The target was a DUF1574 family protein from Parabacteroides goldsteinii.

Target sequence: LETCHRNMIRRWVLSLHKIIQFCEDKQIQLILVTTPTWHSYYEHLDKHQLDQLLSTAKELDNNHENVFYFNFLKDDRFNDNDFKDGDHLSEDGAEKFTKILKDSIKHKLDIEL

Starting antibody Fv, with heavy (HC) and light (LC) chains each numbered sequentially: VH: EVQLVESGGGLVQPGGSLRLSCAASGFDVSSYRMHWVRQAPGKGLEWVASIWWSAGYTYYADSVKGRFTISADTSKNTAYLQMNSLRAEDTAVYYCARESGYSDPSDSTLYWGQGTLVTVSS VL: DIQMTQSPSSLSASVGDRVTITCRASQSKGNDVAWYQQKPGKAPKLLIYSASYLESGVPSRFSGSRSGTDFTLTISSLQPEDFATYYCQQNLLKHITFGQGTKVEIK

Computed backbone of the complex, before any changes:
């Protein structure tokens, strides 16, 4: 079971590397995003698998000049009213997220969107 | 509250070994990139090693490759630096550091322990 | 290899002076530079993250900026507690790189 999970993550990372290489070849900035979820949702996720996924995404950011990872999974700027269910933003939540994401990208990459 | 407490420093002869420990509280070492950074007396900061336990990555500065091993024991919430074949130039205060978290706006910044002194001398 | 070339290596200044410290990165990724203050016998303390953002609890006389691969730490009006050594830092391509440090001394 643990070996099966490691193989799935390995295949996911290999697929991302192909996308990253394509973006590098075309001089495209690649932005990876983990969207916010309500605490009841992320508190029920398998912690080990979640940590592996999130840390792998951040490592891709660290190791590639054109990759930028933004993780909002547990971002406390989002509250009950921002979600229609545990893993989906409401209309107001999505507007809020879009503004936060734009500001984060502007700051990190020094570009206007 | 986030705390990092280093231990295991001391006086050792050239060629000897030491194991440093970094006991963490307020967060899980498995969820953050952990680092060792050293500072020789009167000198600047030098990165030594990194571990990202959940992703399975370790990295080493060229000056310590093959001699030092970074590891972690998640059940004890502790990171380690095993230092072998020690040389006089390894004499330094060794700091344990945690990198900023996954969703932290302060990307790739460090939060430091207080350090432990390693002296390599005859 | 990524290098952070920090200048000056030391400076002397009086209380109230404006102080500027520069790091040139041989390679940079966005605004991923941090600044640390270190006093003798103590661990480094984070001042500025992401080139220009002030860490919580850090006085507003500290500021950071970027121009290309040049990153700057400014202390607008030096205070007695600001005499320390300052380091820039970048984490890129599997390594953490520090500048050589700038010692700020009382004149």
């Amino acid at each position: 079971l643990e070996t099966c999970h490691r193989n799935m993550i390995r295949r996911w990372v290999l697929s991302l590397h192909k996308i990253i290489q394509f973006c590098e070849d075309k001089q495209i900035q690649l932005i990876l995003v983990t969207t916010p979820t309500w605490h009841s949702y992320y508190e029920h996720l398998d912690k080990h698998q979640l940590d592996q996924l999130l840390s792998t995404a951040k490592e891709l950011d660290n190791n590639h000049e054109n990759v930028f990872y933004f993780n909002f999974l547990k971002d406390d700027r989002f509250n009950d009213n921002d979600f229609k269910d545990g893993d989906h933003l409401s209309e107001d939540g999505a507007e809020k997220f879009t503004k936060i994401l734009k500001d984060s990208i502007k700051h990190k990459l020094d570009i206007e969107l | 509250e986030v705390q990092l407490v280093e231990s295991g420093g001391g006086l050792v002869q050239p060629g000897g070994s030491l194991r440093l420990s970094c006991a963490a509280s307020g967060f899980d070492v498995s969820s953050y990139r952990m680092h060792w950074v050293r500072q020789a007396p009167g000198k600047g900061l030098e990165w030594v090693a990194s571990i990202w336990w959940s992703a399975g990555y370790t990295y080493y500065a060229d000056s310590v490759k093959g001699r030092f091993t970074i590891s972690a024991d998640t059940s004890k919430n502790t990171a380690y630096l095993q230092m072998n074949s020690l040389r006089a130039e390894d004499t330094a205060v060794y700091y344990c550091a945690r990198e900023s978290g996954y969703s932290d706006p302060s990307d790739s910044t460090l939060y430091w322990g207080q350090g432990t002194l390693v002296t390599v001398s005859s | 290899d990524i290098q952070m070339t920090q200048s000056p290596s030391s400076l002397s200044a009086s209380v109230g002076d404006r102080v500027t410290i520069t790091c040139r990165a041989s390679q940079s990724k966005g605004n991923d530079v941090a600044w640390y203050q270190q006093k003798p016998g103590k661990a480094p303390k984070l001042l500025i993250y992401s080139a220009s953002y002030l860490e919580s609890g850090v006085p507003s006389r500290f500021s950071g900026s970027r121009s290309g691969t040049d990153f700057t730490l400014t202390i607008s009006s030096l205070q007695p507690e600001d005499f320390a050594t300052y380091y820039c830092q970048q984490n890129l391509l599997k390594h953490i790189t520090f500048g050589q440090g700038t010692k700020v001394e009382i004149k």

All structures and binding outcomes described here were computed, and none was measured.

The first mutant combined LC K29S and LC Y53N. The lysine had formed a salt bridge with target D61 and hydrogen bonds to the backbone of D61, H64 and V67, while the tyrosine lay against H107 (residues without a chain label are the target's). The pair was predicted to be very harmful. No reliable pose emerged, possibly because serine could not reach the lysine's partners.

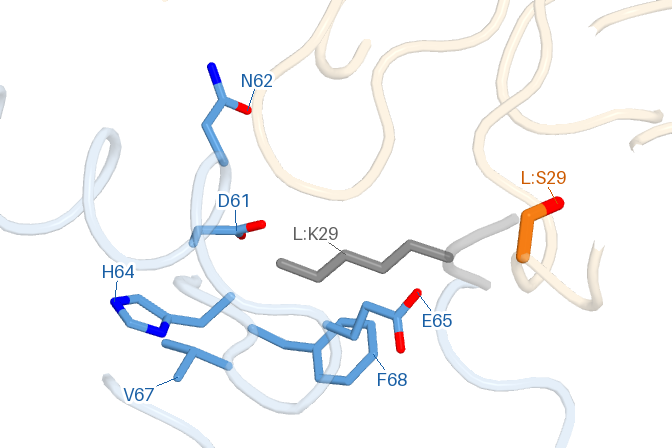
LC K29S overlaid on the lead's pose near D61, H64 and V67, with the old side chain gray, the new one orange and target residues blue. Dashes in these pictures mark polar contacts in a single prediction; a bond that most other predictions lack is treated as absent in the text.

LC K29F replaced the same lysine, alongside LC K94S, where the old residue had contacted N63. This too was predicted to be very harmful, leaving the pose uncertain. The shared loss of LC K29 suggested that its charged, hydrogen-bonding tip mattered, although neither mutant isolated it.

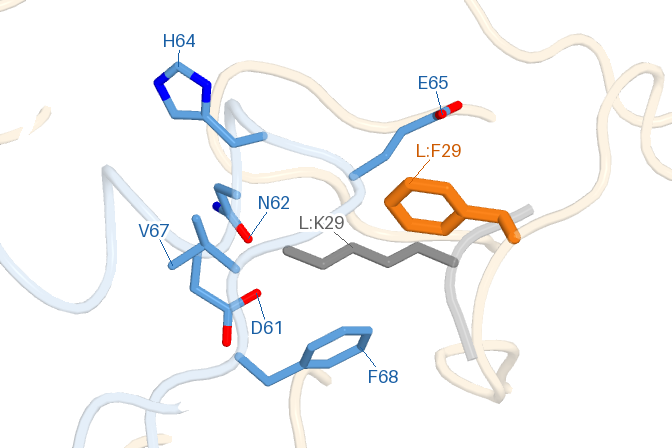
LC K29F overlaid on the lead's pose near D61, E65 and F68.

HC A55E changed an alanine that rested on target S55 and bonded to it through its backbone. The prediction was harmful, with no dependable pose. Glutamate may have been too large for so close an approach to the helix.

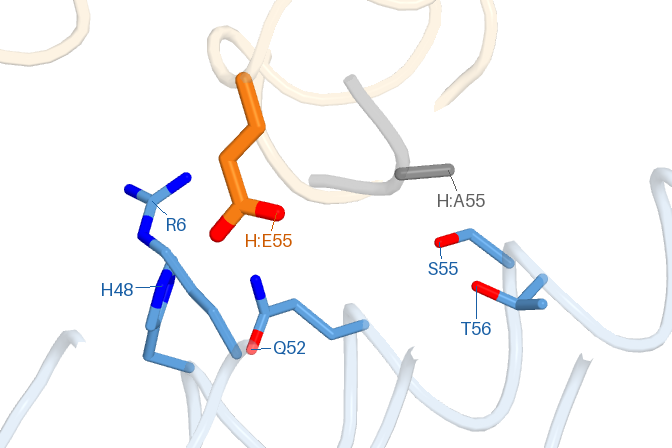
HC A55E overlaid on the lead's pose near Q52, S55 and T56.

HC Y59K removed a tyrosine hydrogen-bonded to E59 and N63, and LC L93Y a leucine contacting N62 and N63. Together they were predicted to be harmless but no improvement, and were not kept. The lysine found no stable partner and the tyrosine only grazed N62, so the original side chains appeared dispensable.

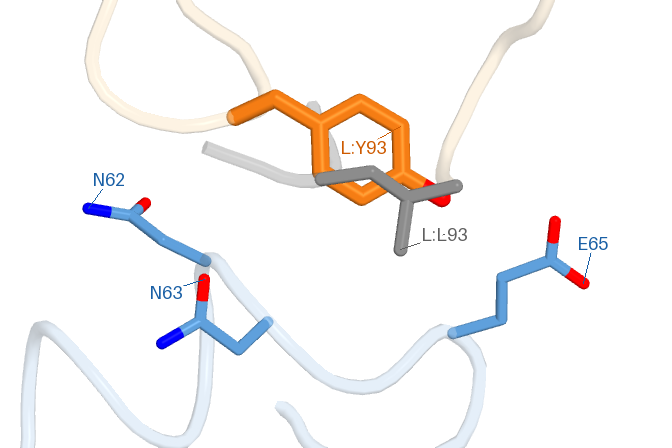
LC L93Y beside N62, N63 and E65.

LC N91G deleted a side chain in marginal contact with N62. It was predicted to be harmless, and the current lead stood. Glycine made no lasting contact, but there had probably been little to lose.

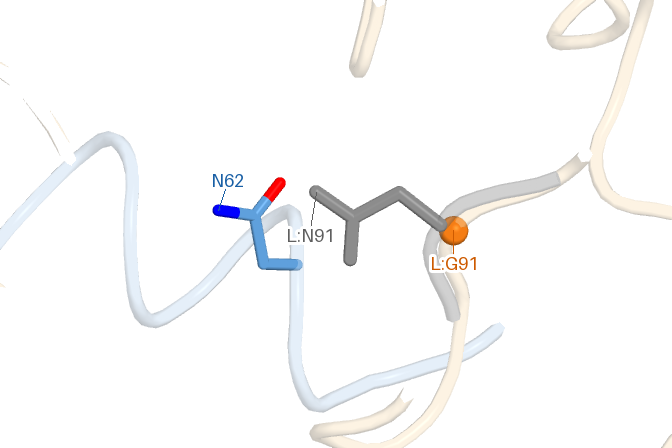
LC N91G beside N62.

HC D28T and HC S54M replaced, respectively, a salt-bridge partner of K47 and a serine lying against D51. The combination was predicted to be harmful and could not be placed with confidence. Either the lost charge pair or the added bulk could have been responsible.

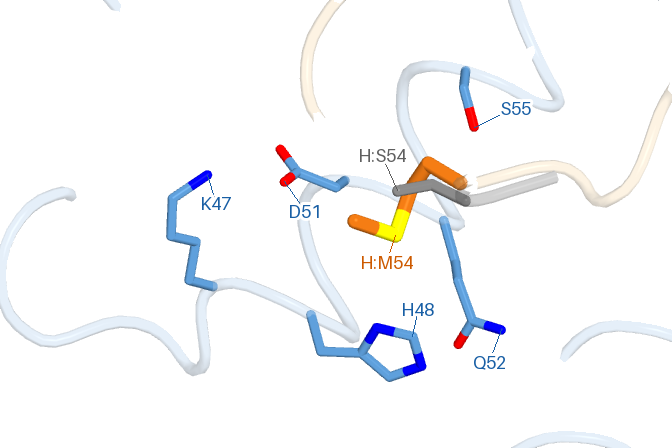
HC S54M overlaid on the lead's pose near H48, D51 and Q52.

HC S103N lengthened a residue that only brushed N71. Predicted to be harmless, it was not carried forward. The asparagine packed against K74 and bonded to its backbone, but these extra contacts brought no evident advantage.

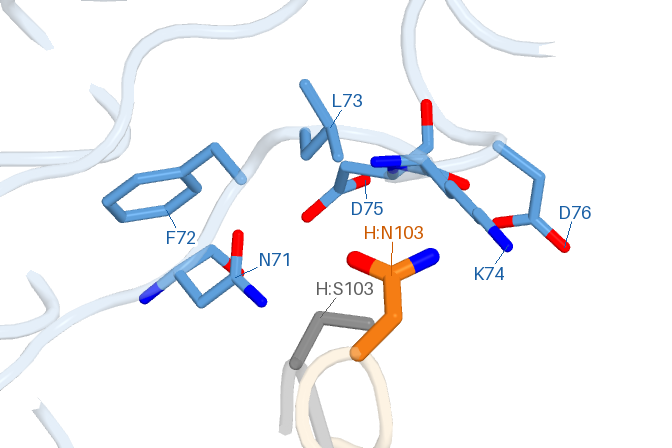
HC S103N near N71, K74 and D75.

HC D107T removed an aspartate that paired with both K58 and K108. This was also predicted to be harmless, leaving the current lead unchanged. Threonine held no steady contact, so the salt bridges may have done little more than repay the cost of desolvating their charges.

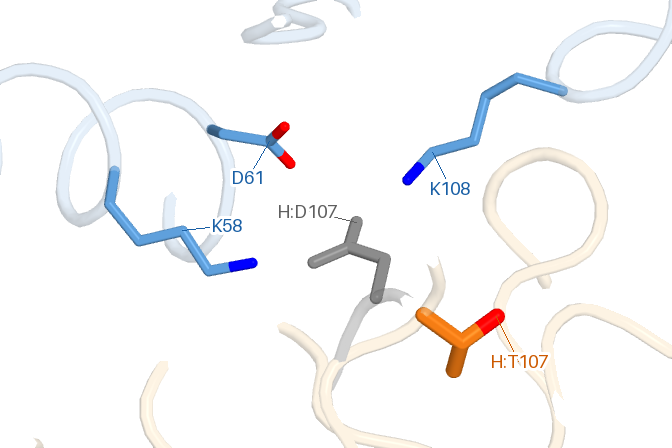
HC D107T near K58, D61 and K108.

The next mutant joined LC S50D, at a serine skimming H107, with LC K94L, at the lysine against N63. It was predicted to be harmful, and its pose was unresolved. Both mutants lacking LC K94 had thus fared poorly, though each carried another possible cause.

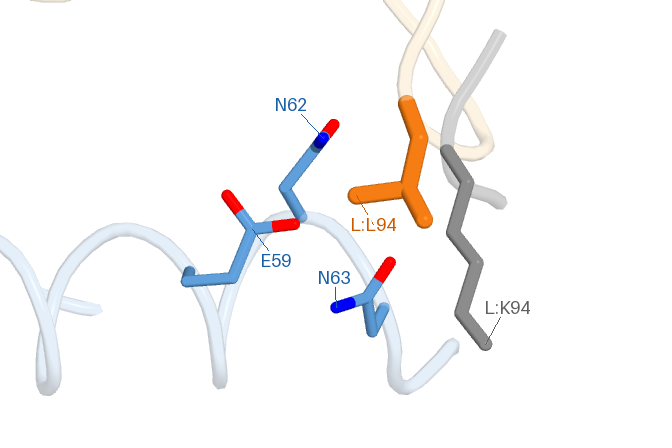
LC K94L near E59, N62 and N63.

HC G101L added a side chain in CDR-H3, where glycine had made no stable contact. It was predicted to be helpful, and the mutant became the current lead. Leucine packed against K58, while HC Y102 gained contact with K74 and HC S103 with F70. It probably filled vacant space along the lysine's aliphatic stem and may also have stiffened the loop.

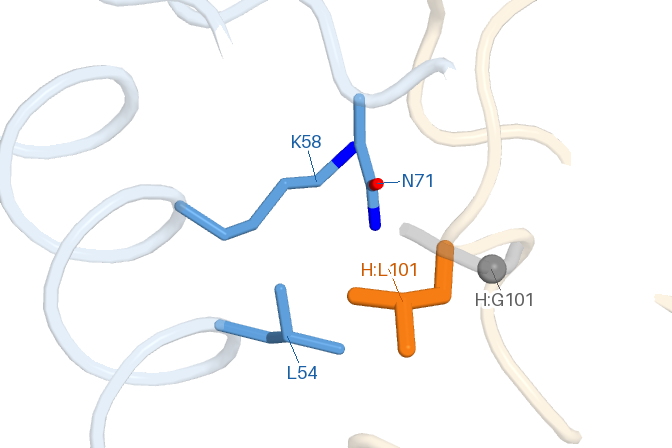
HC G101L near L54, K58 and N71.

On this background, HC S108G removed a serine hydrogen-bonded to K58, and LC Y53L exchanged the ring lying against H107. The pair was predicted to be harmful. Leucine still touched H107, whereas glycine had no steady partner, implicating the lost bond or a looser loop without excluding a role for the ring.

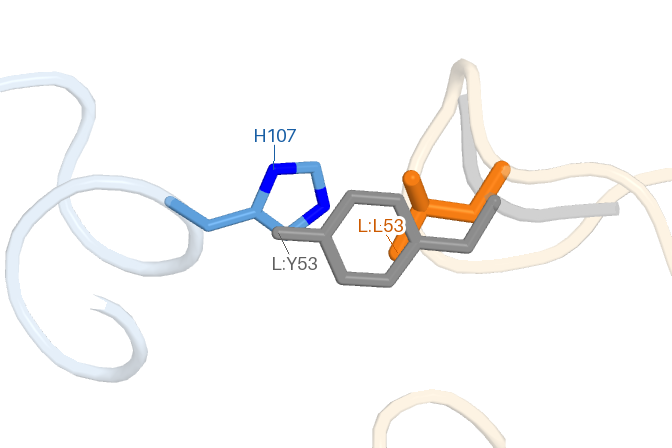
LC Y53L beside H107.

HC S54R altered only the serine next to D51 and was predicted to be very harmful. Arginine packed against and hydrogen-bonded to H48, but HC D28 lost its packing on K47. Taken with the earlier methionine mutant, this suggested that long side chains fitted poorly here, even when they found a partner.

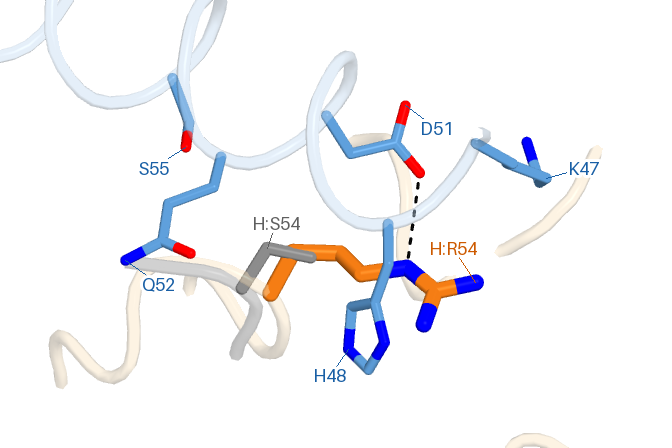
HC S54R near K47, H48 and D51.

HC S106D changed a serine with no regular partner, and LC N91Y the asparagine at the edge of N62. The predicted effect was harmful. Tyrosine packed against N62 and aspartate scarcely reached K58. Despite some gains elsewhere, HC S103 lost its contacts with F70 and N71, so an unfavorable adjustment of CDR-H3 was one possible cause.

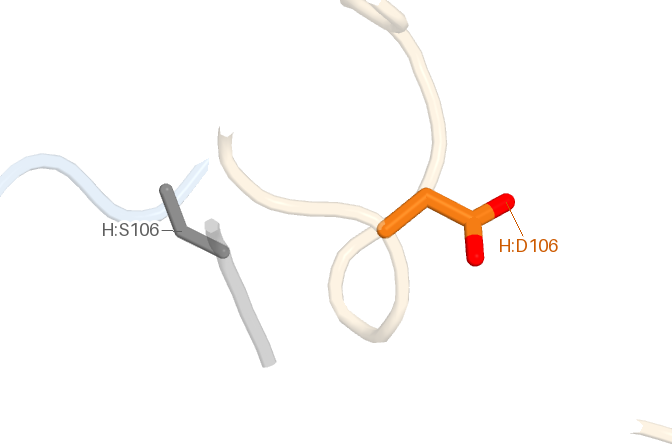
HC S106D, with the previous binder overlaid on the new pose and no target residue near enough to draw.

LC D32Y replaced an aspartate that by then lacked stable contacts, and LC L93K the leucine against N62 and N63. Predicted to be helpful, both entered the current lead. The pose shifted, with the tyrosine packing against F68, K108 and L109. The lysine formed a salt bridge with D61 and bonded to the backbone of D61, H64 and V67, the very site first held by LC K29. Carbonyls at this helix end, beside an acid, plausibly suited an ammonium group, although the tyrosine's share of the gain could not be separated.

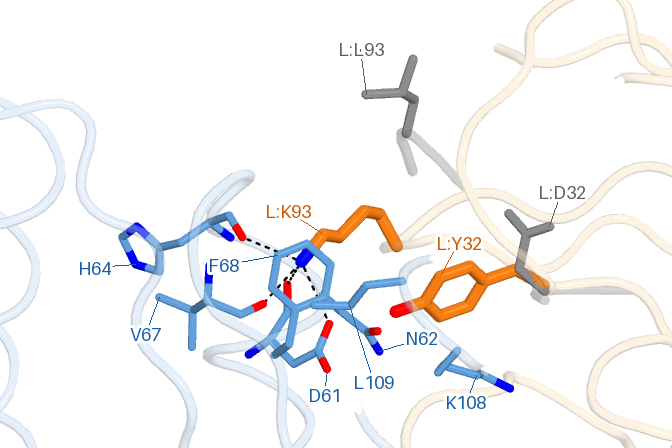
LC L93K and LC D32Y near D61, H64, V67, F68, K108 and L109, with the previous binder overlaid on the new pose.

HC W52Y changed a tryptophan lying across S55 and E59, and HC D104V an aspartate without a steady partner. This pair was predicted to be helpful as well and gave the new current lead. Tyrosine kept the packing and added hydrogen bonds to T56, while valine met D75. Nearby, HC S106 gained bonds to N71 and K108. The new hydroxyl, the removal of negative charge near D75, or both could have accounted for the gain.

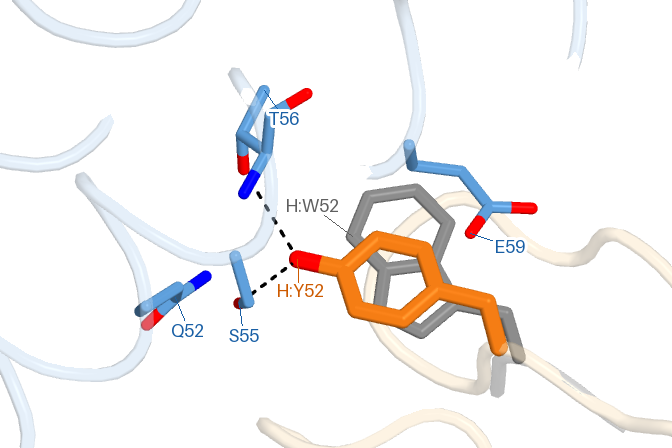
HC W52Y near S55, T56 and E59.

HC Y32K replaced a tyrosine hydrogen-bonded to D51, and LC N31T an asparagine bonded to the backbone of H107 and K108. The outcome was predicted to be very harmful. Lysine paired with D51 but sat near the like charge of K47, and threonine lost hold of the target. The new salt bridge apparently could not offset these costs.

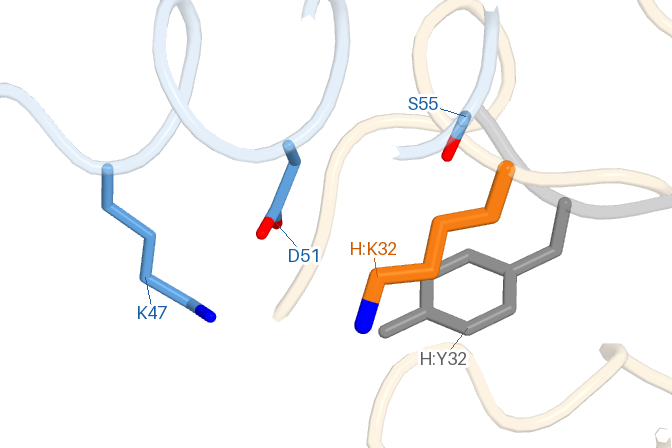
HC Y32K near K47, D51 and S55.

HC R33W changed an arginine at the fringe of E59 and N62, and HC S106N a serine contacting F70, N71 and K108. The replacements were predicted to be harmful. Tryptophan remained peripheral, asparagine bonded to the backbone of Y69 instead of N71, and HC Y52 lost its contacts with T56. The added bulk may have nudged the binder out of register.

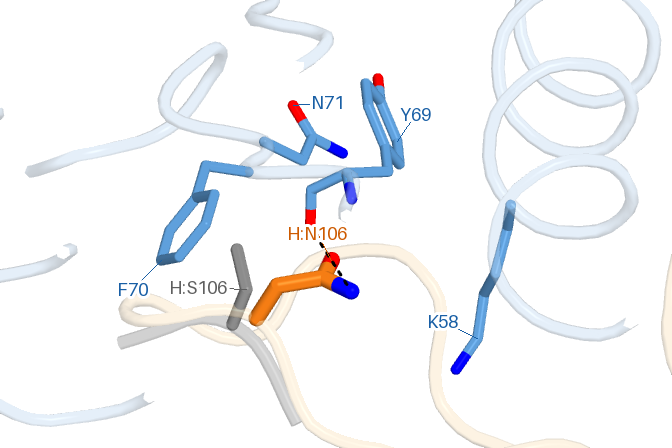
HC S106N near Y69, F70 and N71.

The best design carried HC W52Y, HC G101L, HC D104V, LC D32Y and LC L93K. It was predicted to be far better than the starting Fv, with a confidently modelled interface.

Final sequence: VH: EVQLVESGGGLVQPGGSLRLSCAASGFDVSSYRMHWVRQAPGKGLEWVASIYWSAGYTYYADSVKGRFTISADTSKNTAYLQMNSLRAEDTAVYYCARESLYSVPSDSTLYWGQGTLVTVSS VL: DIQMTQSPSSLSASVGDRVTITCRASQSKGNYVAWYQQKPGKAPKLLIYSASYLESGVPSRFSGSRSGTDFTLTISSLQPEDFATYYCQQNLKKHITFGQGTKVEIK

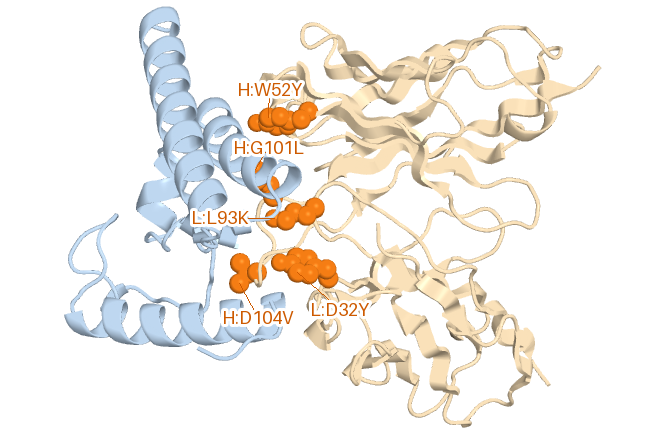
The final complex, with the target pale blue, the binder pale orange and the replaced side chains as orange spheres.

Overall, the predictions favored a lysine reaching D61 and the backbone of H64 and V67, supplied first by LC K29 and later by LC K93. They also favored a hydrophobic side chain at HC 101, the only gain traced to a single replacement, which finally lay against D51, L54 and S55. Paired replacements supported tyrosines at HC 52 by T56, HC 32 by D51 and LC 32 by K108 and L109, along with an uncharged residue at HC 104 and asparagine at LC 31. The predictions disfavored arginine at HC 54, glutamate at HC 55 and, less certainly, enlarging HC S106 or removing the hydroxyl of HC S108. Added polar contacts alone were a poor guide, and small residues appeared preferable where CDR-H2 ran closest to the target helix.